# Side-chain replacements in a nanobody against a bacterial prolyl isomerase

The starting design is a 117-residue nanobody modelled against a bacterial peptidyl-prolyl cis-trans isomerase, which it meets mainly through its CDR1 and CDR2 loops. All structures and binding effects described here are predicted, not measured.

Target: MVTTDSGLQYQDSECGQGPEAASGDLVTVHYTGKLENGETFDSSVGGEPFTFPLGVGQAIPGWDEGVQGMSVGGKRTLTIPPELGYGVAGSPPVIPRNATLIFDIEVFEIQPG

Starting design: EVQLVESGGGLVQPGRSLTLSCAASGFNITLIPTGWYRQAPGKQRELVAAILGKRTYIADSVKGRFTISRDNAKNSIYLQMNSLRPEDTALYYCAAGDLNDPDFDYWGQGTQVTVSS

Predicted structure:
Amino acid sequence: MVTTDSGLQYQDSECGQGPEAASGDLVTVHYTGKLENGETFDSSVGGEPFTFPLGVGQAIPGWDEGVQGMSVGGKRTLTIPPELGYGVAGSPPVIPRNATLIFDIEVFEIQPG
Amino acid sequence: EVQLVESGGGLVQPGRSLTLSCAASGFNITLIPTGWYRQAPGKQRELVAAILGKRTYIADSVKGRFTISRDNAKNSIYLQMNSLRPEDTALYYCAAGDLNDPDFDYWGQGTQVTVSS
């Protein structure tokens, strides 16, 4: 378990191979997002993977930091404090206030930016 | 630029159904809270439905009659309105954004739904 200066925590269950994801890259992942109580609130598993540009604010801040350095085939669990997710206010009624988020992320493709 | 474009509104008789659509462009709705608001003349705007991932909210006033869904591939959200009543008459807005700061929420221009005999 690694805790960064921002308070993001991560733990790799598998390290990938090849070049690491960096800001500006297009990264394709499968993810499962859970609330701290274990409830899954979103998942791409069983459907199309999600492709996003890393580091440009199209994902929540915890993703933009937490996906950095992953390689294809990597699997990482992010524990995202509220300030790097949906904030102190949350998004009631769909995400509670002060929500810590837990994301399991697997990288399938990285296209350099 | 970020745009939300609603469609599907209209004039319908009580008891009928409508499906509202909202197409987003300039951002991806994945991981973004989105929802439908409505405003009837002389009333405050109210949240009717919201969705983030698999979590949904439907307001008590329309529970059992309205449902919300999304299609990430089409970057769109939908409001299915069944058993429409005259009190559902309103301008319906699609909204998306960072609910941590409501001043930065994105809004569509609205689509009118009128339920009348």
């Amino acid at each position: 378990m690694v805790t960064t200066d921002s308070g993001l925590q991560y733990q790799d269950s598998e390290c990938g191979q090849g070049p690491e994801a960096a800001s500006g890259d297009l990264v394709t992942v499968h993810y499962t997002g859970k609330l701290e109580n274990g409830e899954t609130f979103d998942s791409s598993v069983g459907g199309e993977p999600f492709t996003f540009p890393l580091g440009v604010g199209q994902a929540i801040p915890g993703w933009d930091e937490g996906v950095q350095g992953m390689s294809v085939g990597g699997k990482r669990t992010l524990t995202i404090p509220p300030e790097l997710g949906y904030g102190v206010a949350g998004s009631p009624p769909v995400i509670p206030r002060n929500a810590t988020l837990i994301f399991d992320i697997e990288v399938f493709e990285i296209q350099p930016g | 630029e970020v745009q939300l474009v609603e469609s599907g509104g209209g004039l319908v008789q009580p008891g009928r159904s409508l499906t509202l659509s909202c197409a987003a462009s300039g951002f991806n709705i994945t991981l973004i809270p989105t929802g439908w608001y409505r405003q009837a003349p002389g009333k405050q705007r109210e949240l009717v439905a919201a969705i983030l991932g698999k979590r949904t909210y439907i307001a008590d006033s329309v529970k059992g009659r309205f449902t919300i869904s999304r299609d990430n591939a089409k970057n769109s959200i939908y409001l299915q309105m069944n058993s429409l009543r005259p009190e559902d008459t309103a301008l319906y807005y699609c909204a998306a954004g960072d609910l941590n700061d409501p001043d930065f929420d994105y809004w569509g221009q609205g689509t009118q739904v009128t339920v009348s005999s």

Numbering runs sequentially along each chain, not by an antibody scheme. In CDR1, Thr30 rests against target Tyr31 and Phe50, and Pro33 against target Tyr86 and Ser91. Between them, Leu31 nestles among target Tyr31, Trp63 and Phe103, while its backbone hydrogen-bonds to target Tyr86.

In CDR2, Leu52 meets target Tyr86, Val94 and Ile95, and Lys54 and Arg55 lie against target Phe41. Binder Leu47 and Tyr57 contact target Pro93. Salt bridges join binder Arg55 to target Glu39 and framework Arg70 to target Asp42.

Each mutant is made from the best design so far, called the parent sequence, and its replacements are kept only if predicted binding improves.

## 1. Thr30Gln, Lys54Pro and Leu99Asp

With Thr30Gln, Lys54Pro and Leu99Asp in place, the target is predicted to be engaged far worse than by the parent sequence. No reliable pose emerges, so any explanation rests on the old contacts. Lys54 shares a backbone hydrogen bond with target Phe41, and proline, which lacks an amide hydrogen and constrains the chain, may disrupt that pairing. The longer Gln30 could also fit poorly against target Tyr31 and Phe50.

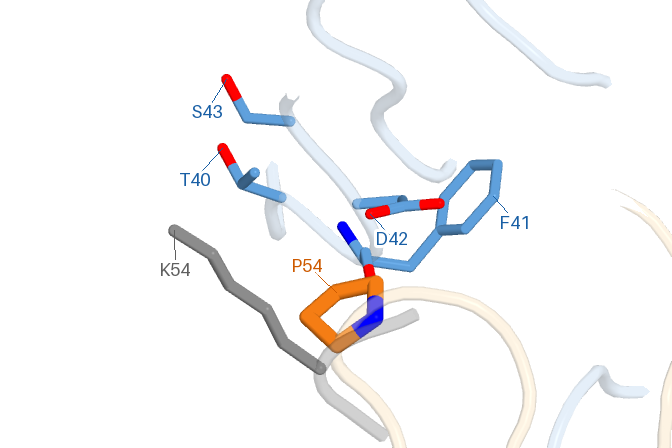
Lys54Pro is overlaid on the parent pose near target Thr40, Phe41, Asp42 and Ser43, with the old side chain gray, the new one orange and target residues blue. Throughout, dashed lines are the polar contacts of just the one model drawn; some don't hold up in repeat predictions, and the text doesn't count them.

## 2. Gly53Val, Lys54Trp and Asn100Tyr

Owing to Gly53Val, Lys54Trp and Asn100Tyr, the modelled complex weakens greatly. The mutant cannot be placed with confidence. Gly53 grazes target Phe41 and Asp42, and a branched valine may crowd that spot, although all three replacements add bulk and none is tested alone.

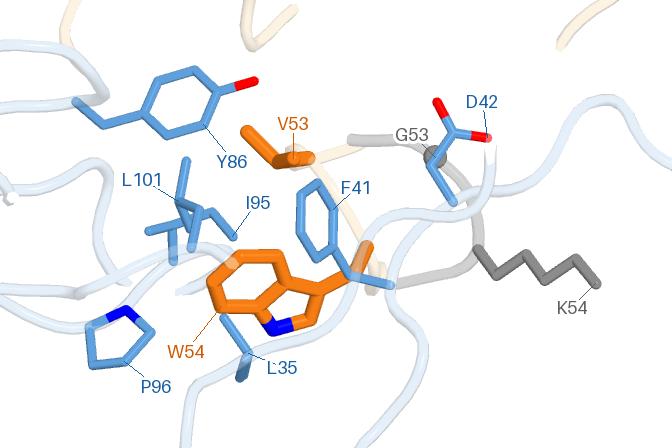
Lys54Trp and Gly53Val are overlaid on the parent pose near target Phe41, Asp42 and Ile95.

## 3. Thr34Leu

Computationally, the binder carrying Thr34Leu binds comparably to the parent sequence. Neither side chain at this CDR1 position makes a lasting target contact, so the added hydrophobic surface presumably has nothing to grip. Thr34 stays.

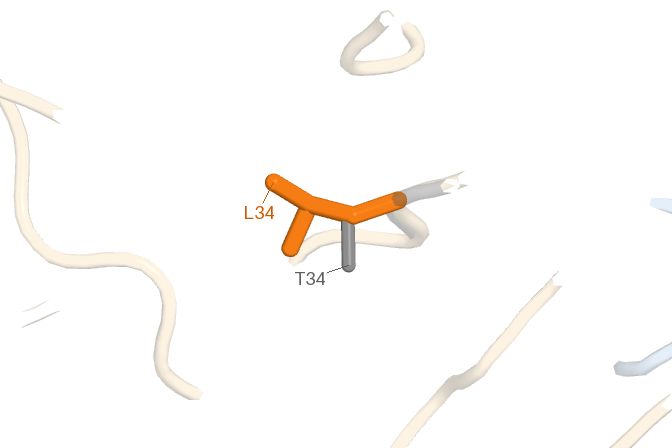
Thr34Leu is shown with no target residue close enough to draw.

## 4. Lys54Arg, Arg55Leu and Asp105Leu

Together, Lys54Arg, Arg55Leu and Asp105Leu leave predicted binding essentially unchanged. Arg54 preserves the backbone bond and packing with target Phe41, and position 105 stays out of the interface. Leu55 still touches target Phe41 and Val94, but gives up target Leu35, the salt bridge to Glu39 and a hydrogen bond to the backbone of Val94. Those polar links may be dispensable, unless the other replacements offset their loss. The parent sequence is retained.

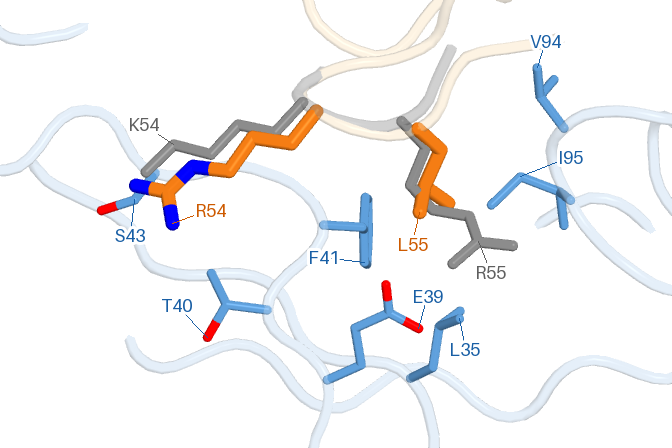
Arg55Leu and Lys54Arg appear with target Leu35, Glu39, Phe41 and Val94.

## 5. Ala50Asn, Ile51Phe and Leu52Met

The binder is next modified through Ala50Asn, Ile51Phe and Leu52Met, and its predicted affinity falls sharply. No dependable pose remains. Ala50 and Ile51 only brush target Val94, whereas Leu52 sits against the largely hydrophobic patch of target Tyr86, Val94 and Ile95. Methionine is also hydrophobic, so its different shape, or the enlargement of its neighbours, may be responsible.

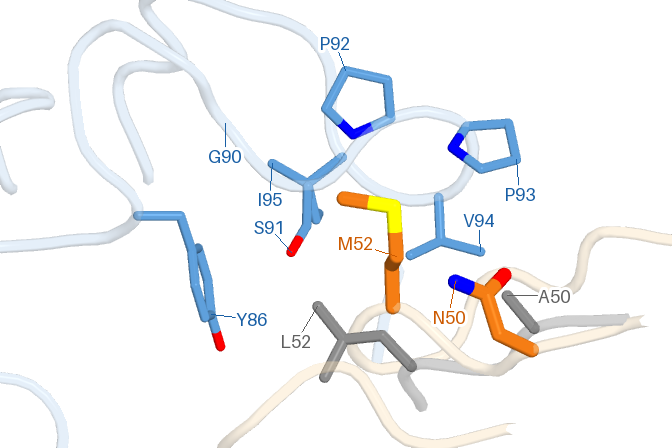
Leu52Met and Ala50Asn are overlaid on the parent pose near target Tyr86, Pro93, Val94 and Ile95.

## 6. Leu52Tyr

After Leu52Tyr, the computed affinity is far lower. This single replacement is enough to leave the binding geometry uncertain. The space beside target Tyr86, Val94 and Ile95 probably suits a compact aliphatic side chain better than a rigid ring tipped with a hydroxyl.

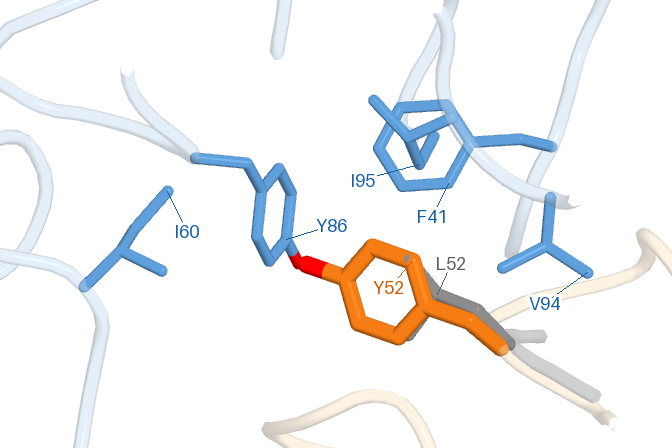
Leu52Tyr is overlaid on the parent pose among target Phe41, Tyr86, Val94 and Ile95.

## 7. Ala50Ile, Gly53Lys, Tyr57Phe and Asn100Met

With Ala50Ile, Gly53Lys, Tyr57Phe and Asn100Met in place, predicted engagement is much poorer than with the parent sequence. No clear pose is found. Phe57 keeps the ring that meets target Pro93, and Asn100 only skims target Ala89 and Gly90. The long, charged Lys53 beside target Phe41 is a likelier cause, though an unproven one.

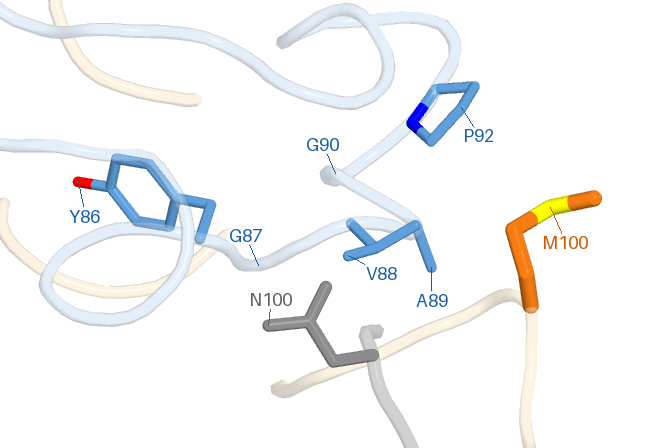
Asn100Met is overlaid on the parent pose near target Tyr86, Ala89 and Gly90.

## 8. Lys54Leu, Arg55Met and Leu99Thr

Owing to Lys54Leu, Arg55Met and Leu99Thr, the complex is expected to weaken severely. Its arrangement is unresolved. Methionine cannot form the salt bridge to target Glu39, but mutant 4 tolerates that loss, and Leu99 has only a glancing contact with target Ser91. The old contacts do not readily explain this result.

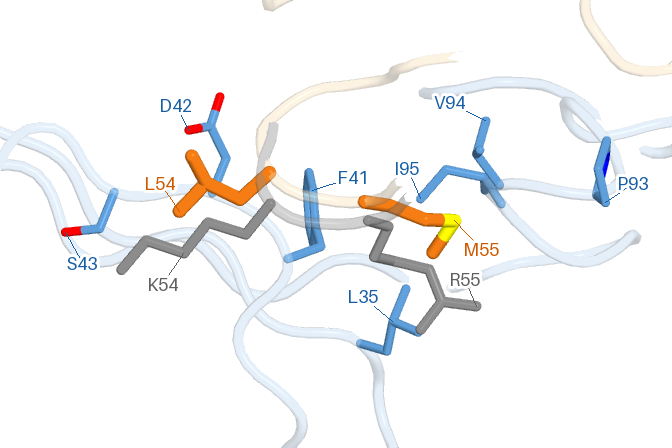
Arg55Met and Lys54Leu are overlaid on the parent pose near target Leu35, Phe41 and Val94.

## 9. Gly53Thr, Arg55Met, Thr56Leu and Asn100Met

Computationally, the binder carrying Gly53Thr, Arg55Met, Thr56Leu and Asn100Met binds far less favorably than the parent sequence. It has no well-defined pose. Of the original residues, only Arg55 makes substantial contact. However, glycine permits backbone angles that threonine resists, so Thr53 may distort CDR2 where it pairs with target Phe41.

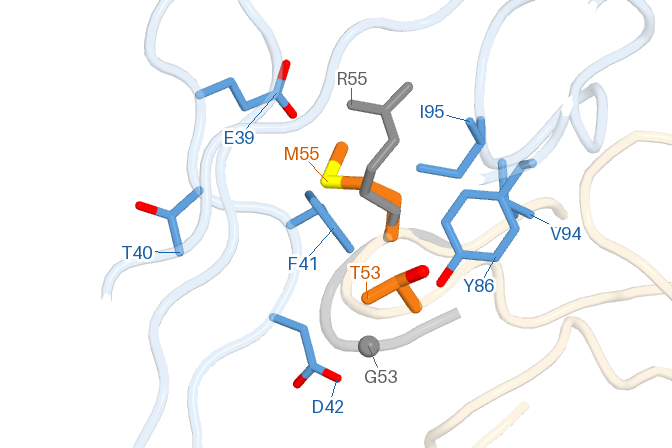
Arg55Met and Gly53Thr are overlaid on the parent pose near target Glu39, Phe41, Asp42 and Val94.

## 10. Asn28Ser, Lys54Phe and Asp103Glu

The combination of Asn28Ser, Lys54Phe and Asp103Glu strengthens predicted binding. Phe54 keeps the backbone bond to target Phe41 and extends its packing to target Thr40, Asp42 and Ser43, as suits a flat ring lying along a strand. Ser28, like Asn28, lightly touches target Phe50, and position 103 has no persistent contact. Phe54 is therefore the plausible contributor, but is not isolated. All three replacements enter the parent sequence.

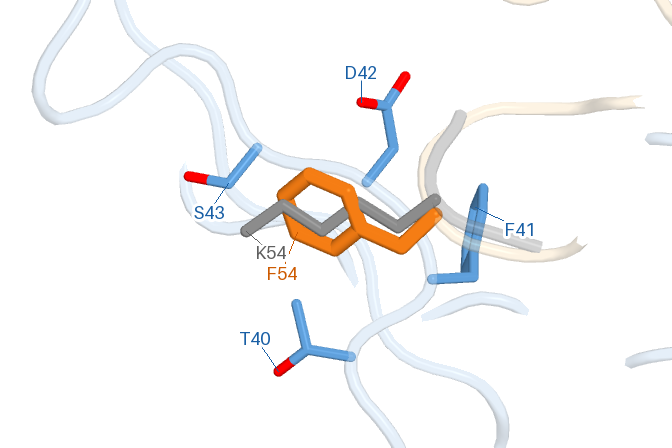
Lys54Phe appears with target Thr40, Phe41, Asp42 and Ser43.

## 11. Thr30Tyr, Ile51Phe, Leu52Glu and Asp98Leu

When the binder is modified through Thr30Tyr, Ile51Phe, Leu52Glu and Asp98Leu, its computed affinity falls far below that of the new parent sequence. No trustworthy pose results. Burying the charge of Glu52 against target Val94 and Ile95 would be costly, and Tyr30 may crowd target Tyr31 and Phe50.

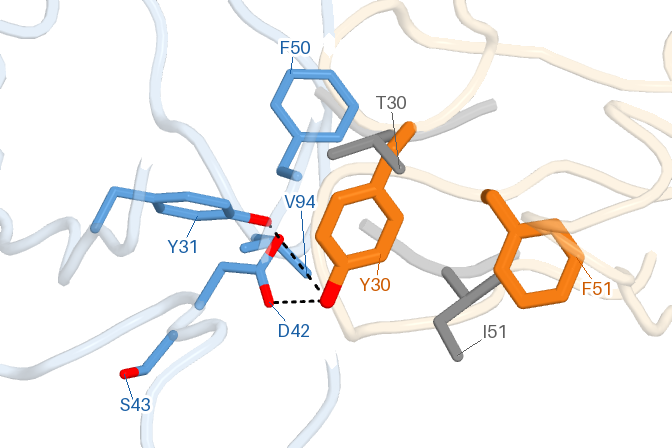
Thr30Tyr and Ile51Phe appear with target Tyr31, Phe50 and Val94.

## 12. Leu52Val, Gly53Leu, Phe54Ile and Gly97Glu

After Leu52Val, Gly53Leu, Phe54Ile and Gly97Glu, the predicted affinity is much lower. The binder's position becomes uncertain. Val52 may fall short of target Tyr86, Leu53 may strain the loop, and Ile54 lacks the ring that spans target Thr40 to Ser43. Gly97 has no stable contact to lose, and the effect of Glu97 cannot be separated out.

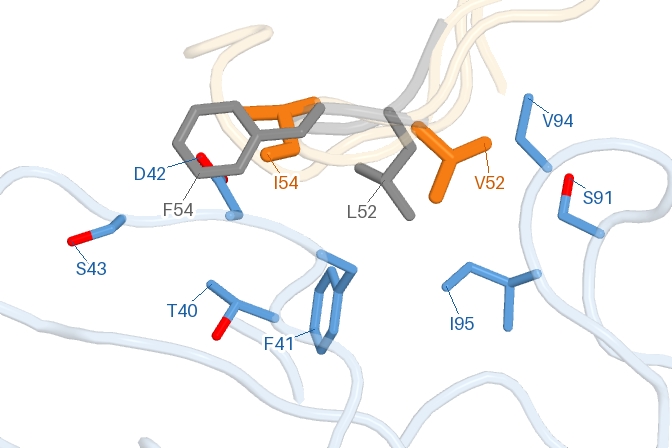
Phe54Ile and Leu52Val are overlaid on the parent pose near target Phe41, Asp42, Val94 and Ile95.

## 13. Phe27Asn, Ile51Trp, Leu52Asp and Asn100Phe

With Phe27Asn, Ile51Trp, Leu52Asp and Asn100Phe in place, the target is expected to be engaged far worse than by the parent sequence. No convincing pose appears. Phe27 and Asn100 make no regular target contact in the parent sequence, which points toward CDR2. There Asp52 would offer a short, charged side chain to hydrophobic partners, beside a much bulkier Trp51.

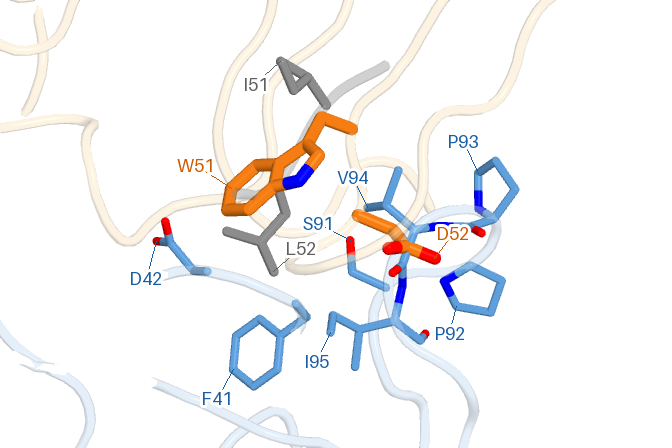
Leu52Asp and Ile51Trp are overlaid on the parent pose near target Phe41, Val94 and Ile95.

## 14. Thr30Ser, Gly53Glu and Tyr57Phe

Owing to Thr30Ser, Gly53Glu and Tyr57Phe, the modelled complex weakens drastically. Its geometry cannot be assigned reliably. Ser30 loses only a methyl group and Phe57 only a hydroxyl, whereas Glu53 adds bulk and negative charge near target Asp42. Since nonpolar, polar and positive residues at position 53 also accompany large losses, size or backbone shape seems likelier to matter than charge.

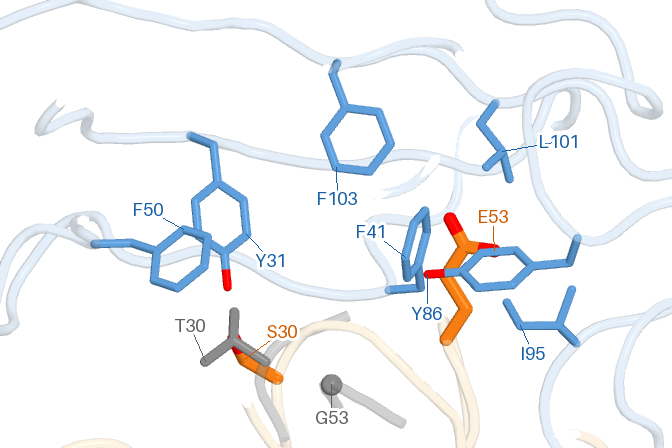
Thr30Ser and Gly53Glu are overlaid on the parent pose near target Tyr31, Phe41 and Phe50.

## 15. Gly97Gln

Computationally, the binder carrying Gly97Gln binds more favorably than the parent sequence. Where glycine makes no lasting contact, glutamine reaches from CDR3 to hydrogen-bond with the backbone of target Gly90, a natural partner for an amide. Binder Ala50 also settles against target Val94, and binder Pro102 against target Tyr86, so the gain may reflect both the new bond and closer seating. Gln97 is carried forward.

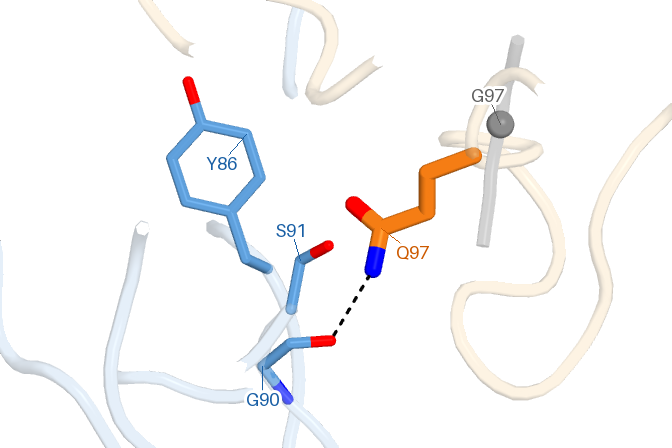
Gly97Gln appears with target Tyr86, Gly90 and Ser91.

## 16. Ile32Thr, Tyr57Gly, Ile58Tyr and Asp105Leu

Together, Ile32Thr, Tyr57Gly, Ile58Tyr and Asp105Leu strengthen predicted binding. The contact changes do not show why. Gly57 merely grazes target Pro93 and Val94 in place of tyrosine's packing on Pro93, and binder Ala50 loses its hold on target Val94. Positions 32, 58 and 105 make no sustained contact before or after. An effect on loop shape is possible, and all four replacements are kept.

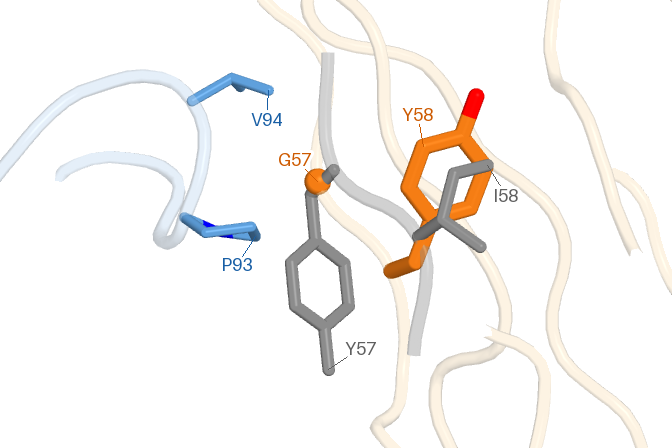
Tyr57Gly and Ile58Tyr appear with target Pro93 and Val94.

## The final design and what the target favors

Mutant 16 is the best design, with predicted binding far better than at the start. It carries Asn28Ser, Ile32Thr, Lys54Phe, Tyr57Gly, Ile58Tyr, Gly97Gln, Asp103Glu and Asp105Leu.

Final design: EVQLVESGGGLVQPGRSLTLSCAASGFSITLTPTGWYRQAPGKQRELVAAILGFRTGYADSVKGRFTISRDNAKNSIYLQMNSLRPEDTALYYCAAQDLNDPEFLYWGQGTQVTVSS

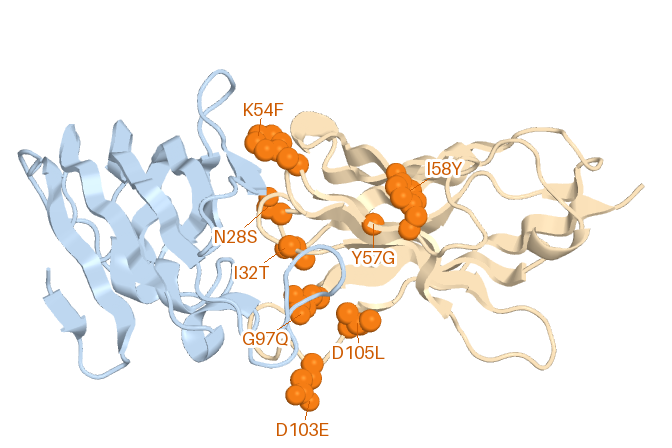
The final complex shows the target in pale blue and the binder in pale orange, with side chains that differ from the start as orange spheres.

In this confidently modelled interface, all three binder loops take part. In CDR1, the predictions favor small or aliphatic side chains against the target's aromatic rings: Ser28 on Phe50, Thr30 on Tyr31 and Phe50, Leu31 among Tyr31, Phe50, Trp63 and Phe103, and Pro33 on Tyr86. Binder Leu31 and Pro33 are never varied, so their importance is inferred from contacts alone.

In CDR2, they favor leucine at 52 for the hydrophobic patch, glycine at 53, and phenylalanine at 54 with its backbone paired to target Phe41. Binder Arg55 and Arg70 complement target Glu39 and Asp42, although leucine at 55 is tolerated in one combination. Position 57 need not be aromatic.

In CDR3, they favor glutamine at 97, bonded to target Gly90, the only gain traced to a single replacement. Unchanged residues complete the final interface: Leu99 lies against target Ala59, Ile60 and Tyr86, Asn100 hydrogen-bonds to the backbone of target Gly57, and Pro102 rests on target Tyr86.

The predictions argue most directly against tyrosine at binder position 52. They also disfavor every other mutant that replaces Leu52, gives position 53 a side chain, puts an aromatic residue at 51 or alters Thr30, though these warnings all come from combined replacements.